Engineer: The target is small ribosomal subunit protein bS6 from the FCB group: MRTYETVLIWNSSLSEAELKAETGKVQQIVTDGDAELLGLDDWGRRQLAYPISKENEGVYHIVHWKGKTSVKDAIDKMLRINENCLRHLTLRQDRNTRMGSSNKPQAAQAGE

The starting antibody Fv, numbered sequentially along each of its heavy (HC) and light (LC) chains, is: VH: QVQLQESGPGLVAPSQSLSITCTVSGFSDDSYEDNWVRQPPGKGLEWLGMIADDGSTYYNSALKSRLSISKDNSKSQVFLKMNSLHTDDTARYYCARGDLTIWIYWGQGTTLTVSS VL: DIVLTQSPASLSASVGETVTITCRASGNIDGFLAWYQQKQGKSPQLLVYSAKNLLDGVPSRFSGSGSGTQYSLKINSLQPEDFGSYYCQHHYDVPFTFGGGTKLEIK

The predicted pose of the binder on its target:
Amino acid sequence: MRTYETVLIWNSSLSEAELKAETGKVQQIVTDGDAELLGLDDWGRRQLAYPISKENEGVYHIVHWKGKTSVKDAIDKMLRINENCLRHLTLRQDRNTRMGSSNKPQAAQAGE
Amino acid sequence: QVQLQESGPGLVAPSQSLSITCTVSGFSDDSYEDNWVRQPPGKGLEWLGMIADDGSTYYNSALKSRLSISKDNSKSQVFLKMNSLHTDDTARYYCARGDLTIWIYWGQGTTLTVSS
Amino acid sequence: DIVLTQSPASLSASVGETVTITCRASGNIDGFLAWYQQKQGKSPQLLVYSAKNLLDGVPSRFSGSGSGTQYSLKINSLQPEDFGSYYCQHHYDVPFTFGGGTKLEIK
Repeated sequence: MRTYETVLIWNSSLSEAELKAETGKVQQIVTDGDAELLGLDDWGRRQLAYPISKENEGVYHIVHWKGKTSVKDAIDKMLRINENCLRHLTLRQDRNTRMGSSNKPQAAQAGE
Repeated sequence: QVQLQESGPGLVAPSQSLSITCTVSGFSDDSYEDNWVRQPPGKGLEWLGMIADDGSTYYNSALKSRLSISKDNSKSQVFLKMNSLHTDDTARYYCARGDLTIWIYWGQGTTLTVSS
Repeated sequence: DIVLTQSPASLSASVGETVTITCRASGNIDGFLAWYQQKQGKSPQLLVYSAKNLLDGVPSRFSGSGSGTQYSLKINSLQPEDFGSYYCQHHYDVPFTFGGGTKLEIK
């Protein structure tokens, strides 16, 4: 069992209810896969480093979970065909690096 | 298993053009950004530009007039072209592949010497 | 363009010491900062992404910290294999500029 971080960038046109539903699909795969959901970081709407699918902004969610590679594969498979997901990346965490910490940045504001 | 490898001419005269190829192997169908970086002897790293998955290009503003980045997805190759070479362009040139702007994979680099 | 000012430019330390390298951004990069290690004659290797996240396989004696415009890489209990050059780079917005580098020499 390994600790993972799944970074999700959702289309900024999604409503709050749609965002919750989309991230809920990822959380459901974790819980269905006999894995432990450790937390969710909501980084909010943010400017993208460069445009993706003509979008200049996206909504960043980070799902922290612990499980097997089969769960990682299931998450990646679902997200690869999800039209509302601009980008996703699942990274394995060093088990001595961080535990359950929040990385929520300041609210996005112009000129910060 | 994931590999990037740069190939280029090694030695080029001033005022001529450079073309370097980055060949990528062992990657899945996920989205990527391919970046070019150079390092003059004994100096630091300088970002040259990027080509995004959709083919959009972004360049170092000081070098933009001389740079062109393109790719051929059927061959898994990314190309860097630089015109009007100066001796100051002597450097090791790297390609790097990013995912969400996180650059895990780098090539070994190829050395360009610009000398008459 | 965001300019990264990295300090010190060079640093000498003994095995077992703790060292800190800093990187200051000319504008807010909102935690999107990476640290690389480059050994003589080798390609850069990613150590830290998004300011604090160690890449899998990087020793836990490395840690990144910071926010806004101020960032640091800390190496606890320095080992002989840690000598080389260290670079910060932001991944907040194009262009993805690098700091000037820090050469770490082991006494």

Analyst: All the structures and binding changes here are computational predictions, and none is confirmed by measurement.

Engineer: What happens with HC E33R in CDR-H1, HC M50R in CDR-H2 and LC K52N in CDR-L2?

Analyst: The predicted effect is strongly negative. In the starting design, HC E33 and HC M50 both rest against target Y50, and the glutamate also hydrogen-bonds to it and forms a salt bridge with target R87. LC K52 only grazes target R98. The variant has no reliable placement. Two arginines plausibly crowd the tyrosine and repel target R87, though the three substitutions cannot be separated.

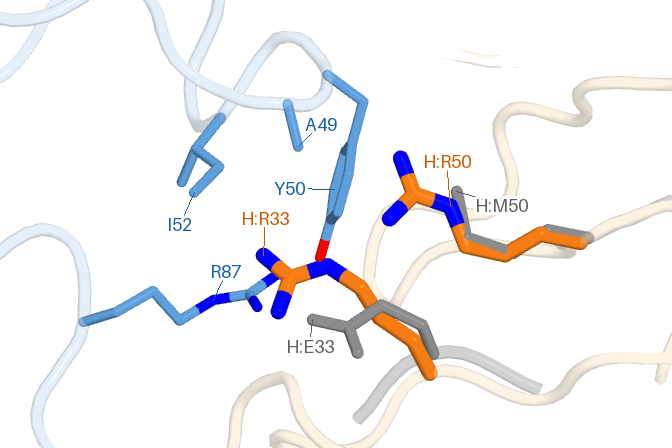
HC E33R and HC M50R are overlaid on the earlier pose near target Y50 and R87, with old side chains gray, new ones orange and target residues blue. The close-ups each come from a single predicted structure, whose polar contacts are dashed; the description keeps to bonds found in a majority of the models.

Engineer: What about LC F32Y in CDR-L1 with LC D93I in CDR-L3?

Analyst: The predicted effect is neutral, so the starting design remains the current lead. LC 32 trades packing against target W43, R46 and Y60 for a hydrogen bond to R46, while LC I93 settles against target Q47 and A49, which the aspartate hardly reaches. The pose shifts, bringing LC D56 near the like-charged target D94. Gains and losses may cancel.

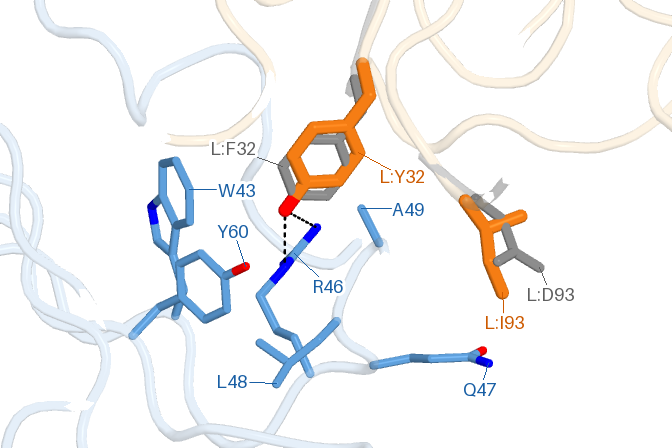
LC F32Y and LC D93I are shown with target W43, R46, Q47, A49 and Y60.

Engineer: How do HC Y58M in CDR-H2 and LC Y49W in the framework fare?

Analyst: They have a large negative predicted effect. In the current lead, HC Y58 lies against target Y50, and LC Y49 contacts target L91 and hydrogen-bonds to target Q93. No dependable pose emerges for the variant. Methionine gives up a ring, and tryptophan adds bulk while dropping the hydroxyl, so either could be responsible.

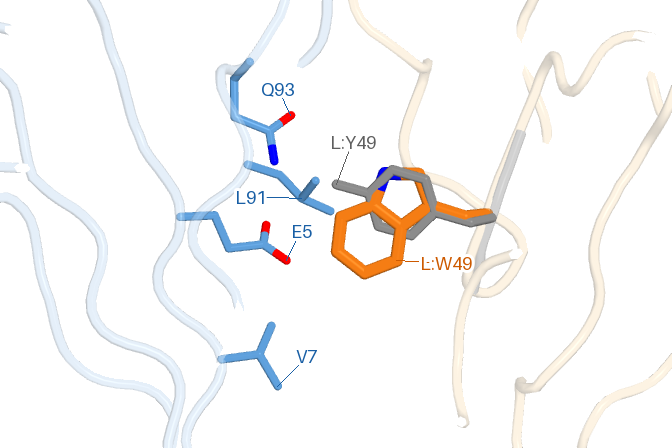
LC Y49W is overlaid on the earlier pose beside target E5, V7, L91 and Q93.

Engineer: This round pairs HC D29Y in CDR-H1 with LC H91Y in CDR-L3. What is the result?

Analyst: The predicted effect is positive, and both enter the current lead. HC D29 has no steady contact, whereas the tyrosine reaches target L89, a nonpolar partner suited to its ring. LC 91 only brushes target A49 either way. As the pose shifts, HC D30 packs against target R80, and LC N53 and LC D93 hydrogen-bond to target E5 and Q47, respectively. These contacts may explain the gain, but neither substitution is tested alone.

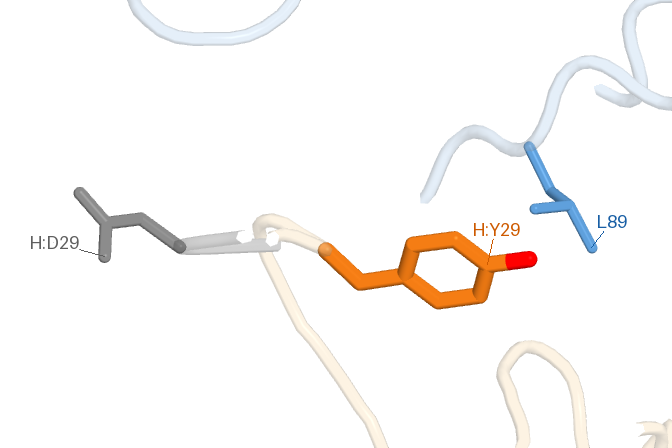
HC D29Y is shown beside target L89, with the old binder overlaid on the new pose.

Engineer: And LC Y49F together with LC D56Y in CDR-L2?

Analyst: Here the prediction is negative. LC F49 keeps the contact with target L91 but loses the tyrosine's hydrogen bond and packing with target E5. LC Y56 replaces a salt bridge to target R92 with a hydrogen bond, and lies against R92 and target D94. The pose also shifts, taking LC F32 off target W43. The added packing apparently fails to repay those losses.

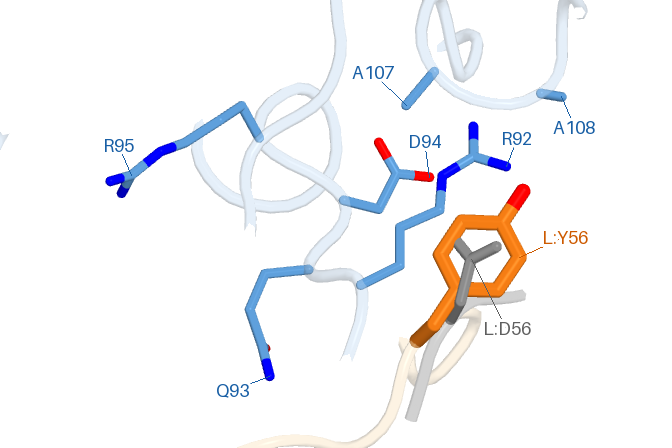
LC D56Y is shown with target R92, Q93, D94 and R95.

Engineer: What comes of HC D30S and HC Y32N in CDR-H1, plus LC F96E in CDR-L3?

Analyst: A strongly negative effect is predicted. HC 30 loses its salt bridge and packing with target R80, and HC 32 loses a faint contact with target R87. LC 96 leaves target A49 and pairs with target R95 in a different pose. That new salt bridge seems a poor exchange for the original arrangement.

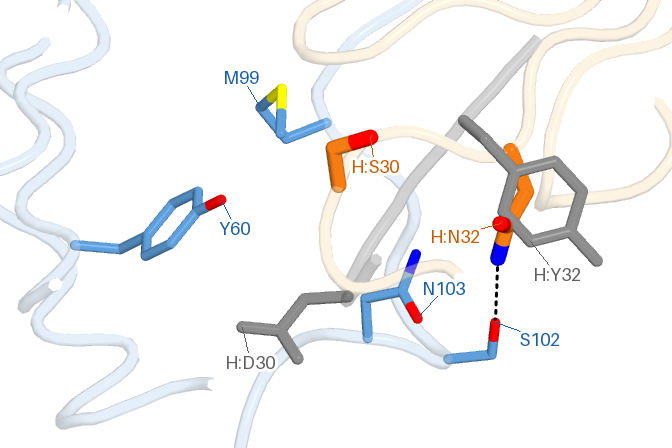
HC D30S and HC Y32N are shown with target Y60, M99, S102 and N103, with the old binder overlaid on the new pose.

Engineer: What about HC M50L with HC L100K in CDR-H3?

Analyst: The predicted effect is strongly negative. HC M50 contacts target Y50, and HC L100 nestles among target V7, I9, R87 and L89. The variant cannot be placed with confidence. Lysine would put a positive charge into a largely hydrophobic patch beside an arginine, a likely penalty, although HC M50L may contribute.

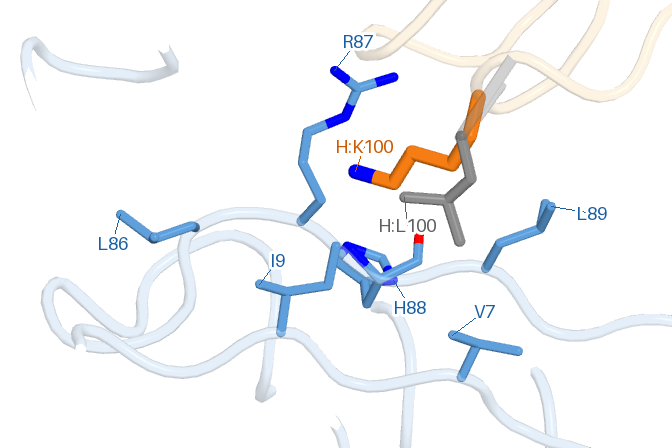
HC L100K is overlaid on the earlier pose among target V7, I9, R87 and L89.

Engineer: How does a round of HC Y58T, LC Y49R and, in CDR-L1, LC D30L turn out?

Analyst: It comes out strongly negative in the prediction. The substitutions remove the HC Y58 ring from target Y50, the LC Y49 ring from target E5 and L91, and the LC D30 charge that pairs with target R46. There is no trustworthy new pose, so the cost of each loss is unclear.

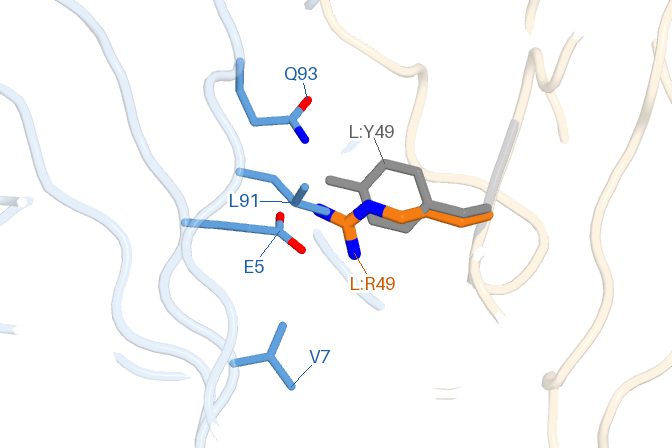
LC Y49R is overlaid on the earlier pose near target E5, V7, L91 and Q93.

Engineer: What do HC D99R in CDR-H3 and LC D30W do?

Analyst: Their predicted effect is large and negative. In the current lead, HC D99 forms a salt bridge with target R87 and touches target L89, while LC D30 pairs with target R46. Both acids disappear, and the variant finds no convincing pose. An arginine facing target R87 could add repulsion.

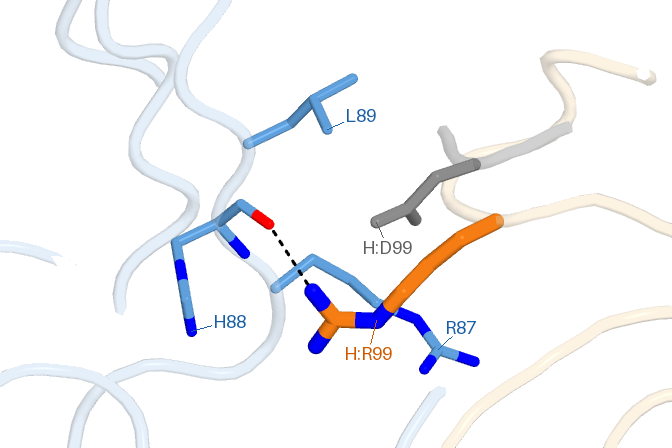
HC D99R is shown with target R87, H88 and L89.

Engineer: And HC D99A with LC D93A?

Analyst: The effect is predicted to be positive, and both join the current lead. HC A99 stays against target L89 without the salt bridge to target R87, and LC A93 gives up the hydrogen bond to target Q47. In the shifted pose, HC D30 gains packing with target H88 and LC V94 with target Y50, while HC E33 loses its bridge to target R87 and LC N53 its bond to target E5. The contacts alone do not explain the gain. Perhaps those aspartates cost more to strip of water than their bonds return.

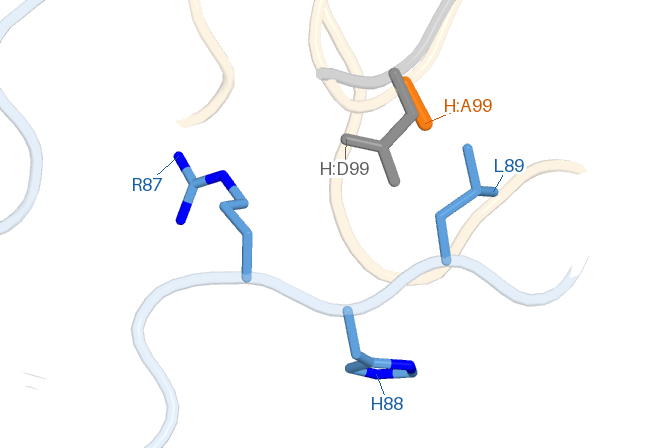
HC D99A is shown with target R87, H88 and L89.

Engineer: What follows from LC Y49V with LC Y92M in CDR-L3?

Analyst: The prediction is strongly negative. LC Y49 rests on target L91, but valine makes no steady contact. LC 92 only skims target L48 and A49 with either side chain. The pose shifts, and LC F32 comes away from target Y60. Valine is probably too short here, though its effect is not isolated.

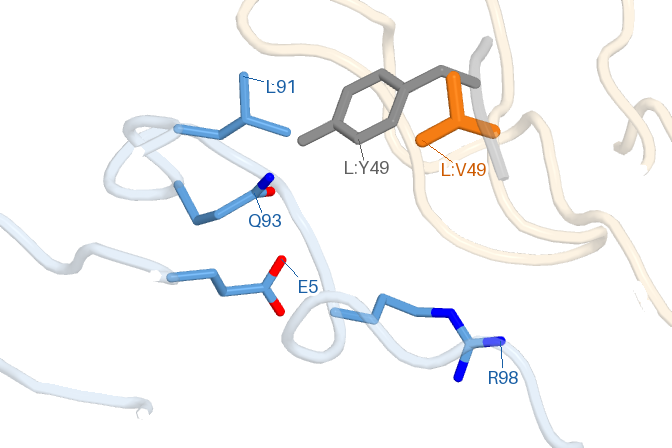
LC Y49V is shown with target E5, L91, Q93 and R98.

Engineer: How about HC A99P with LC S50G in CDR-L2?

Analyst: The predicted effect is neutral, and neither is kept. Despite a shift in pose, proline contacts target L89 as alanine does, and glycine loses only a glancing contact with target W43. HC 99 seems to tolerate compact, uncharged residues.

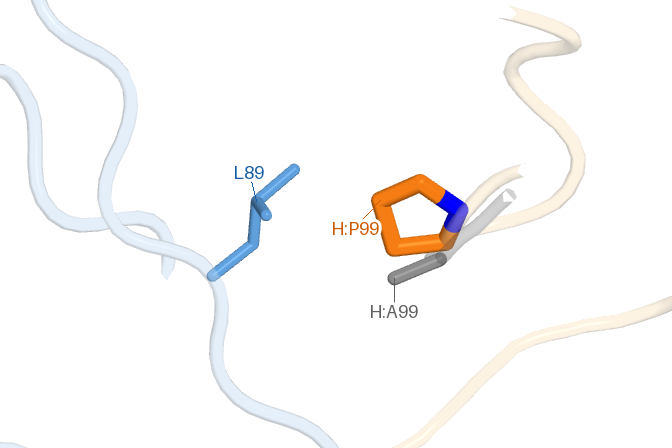
HC A99P is shown beside target L89.

Engineer: What does HC D30Y do alongside LC D56Y?

Analyst: Essentially no change is predicted, so the current lead stands. HC Y30 gives up the salt bridge to target R80, but hydrogen-bonds to target K72, D76 and the T90 backbone and packs against target D76, H88 and L89. LC Y56 again swaps its salt bridge to target R92 for a hydrogen bond. Meanwhile HC Y29 loses target L89, and LC D30 loses packing with target R46. The new contacts appear merely to replace the old.

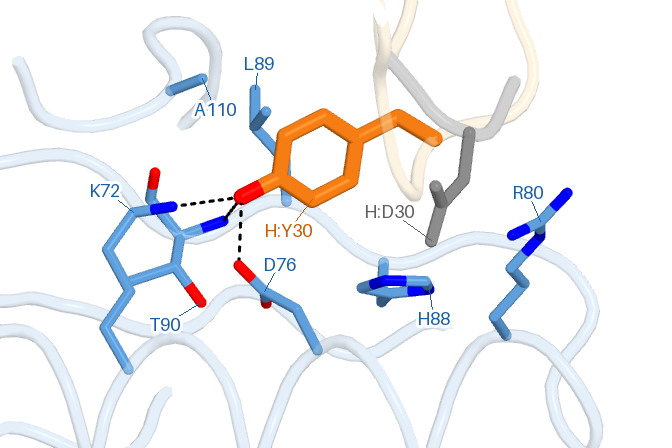
HC D30Y is shown with target K72, D76, R80, H88, L89 and T90.

Engineer: What about HC S31H in CDR-H1, HC L100I in CDR-H3 and LC N53R in CDR-L2?

Analyst: This round has a positive predicted effect, and all three carry forward. HC H31 lies against target R87 as serine does. HC I100 keeps the leucine's contacts with target V7, I9, R87 and L89 and adds H88. LC N53 hardly reaches the target, whereas arginine forms salt bridges with target E5 and D41, and LC Y49 packs against E5 in the shifted pose. Charge pairing and a closer hydrophobic fit may both help.

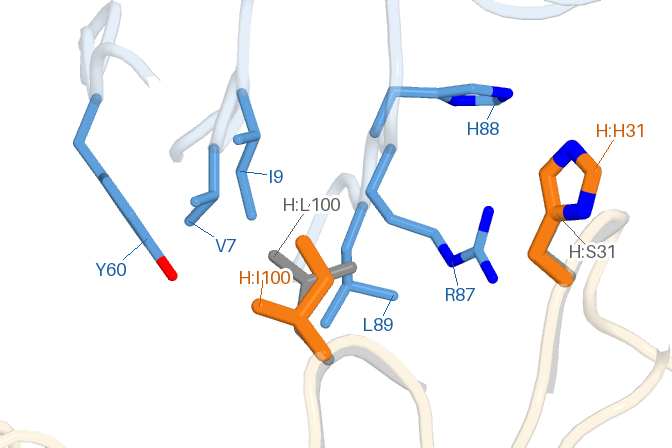
HC L100I and HC S31H are shown with target V7, I9, R87, H88 and L89.

Engineer: How do HC Y58P and LC D30S fare?

Analyst: Their predicted effect is negative. HC Y58 rests against target Y50 and P51, and proline holds neither. LC S30 preserves the backbone hydrogen bond to target R46, which makes the missing aromatic ring the likelier cause.

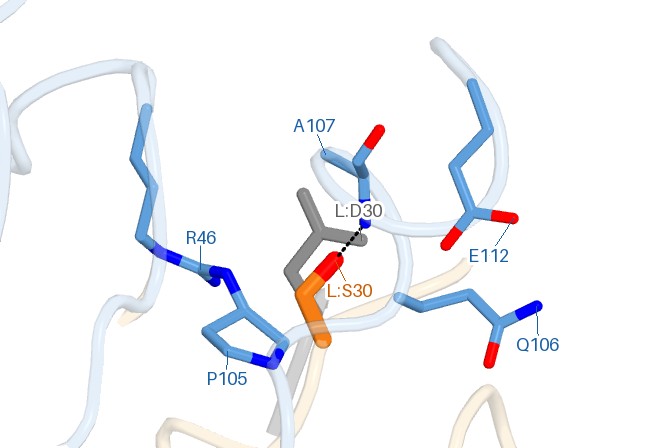
LC D30S is shown with target R46, P105, Q106 and A107.

Engineer: And HC Y58F with LC G31H in CDR-L1?

Analyst: The prediction is neutral, and neither is adopted. HC F58 retains the contacts with target Y50 and P51, suggesting that the ring matters more than the hydroxyl. LC H31 reaches target Q106 where glycine has no steady contact, but LC D30 loses its backbone hydrogen bond to target R46.

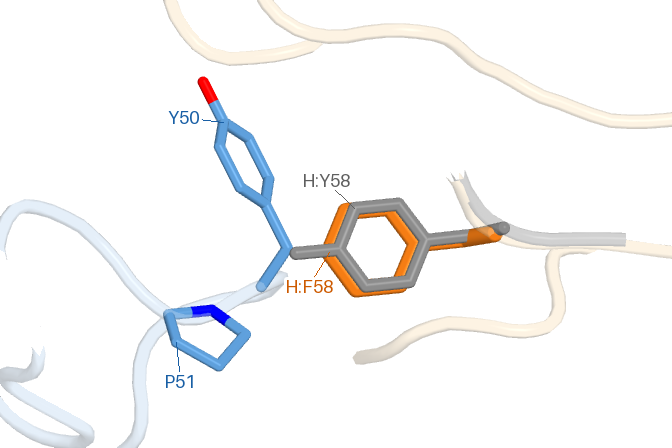
HC Y58F is shown with target Y50 and P51.

Engineer: Which design is best overall?

Analyst: The current lead, carrying HC D29Y, S31H, D99A and L100I with LC N53R, H91Y and D93A. Its modelled interface is confident, and the predicted effect relative to the start is strongly positive. Its sequence is: VH: QVQLQESGPGLVAPSQSLSITCTVSGFSYDHYEDNWVRQPPGKGLEWLGMIADDGSTYYNSALKSRLSISKDNSKSQVFLKMNSLHTDDTARYYCARGAITIWIYWGQGTTLTVSS VL: DIVLTQSPASLSASVGETVTITCRASGNIDGFLAWYQQKQGKSPQLLVYSAKRLLDGVPSRFSGSGSGTQYSLKINSLQPEDFGSYYCQHYYAVPFTFGGGTKLEIK

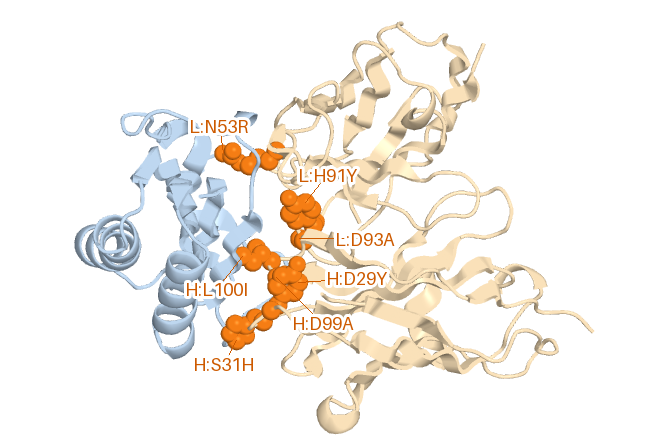
The whole final complex is shown with the target pale blue, the binder pale orange and side chains that differ from the start as orange spheres.

Engineer: What does this target want from a binder?

Analyst: The predictions favor nonpolar cover for target V7, I9 and L89, with a branched hydrophobic residue at HC 100, a compact uncharged one at HC 99 and tyrosine at HC 29. They also favor surrounding target Y50 with HC E33, HC M50 and an aromatic ring at HC 58. On the light chain, they favor tyrosine at LC 49 against target E5 and L91, arginine at LC 53 facing target E5 and D41, and rings at LC 32 by target R46 and Y60 and at LC 96 by target A49. Aspartates at HC 30 and LC 56 suit target R80 and R92, although a pair of tyrosines does about as well.

Because every round combines substitutions, these preferences are inferences. The predictions argue against positive charges at HC 33, 50, 99 or 100, an acid at LC 96, losing the aromatic ring at HC 58, and replacing LC Y49.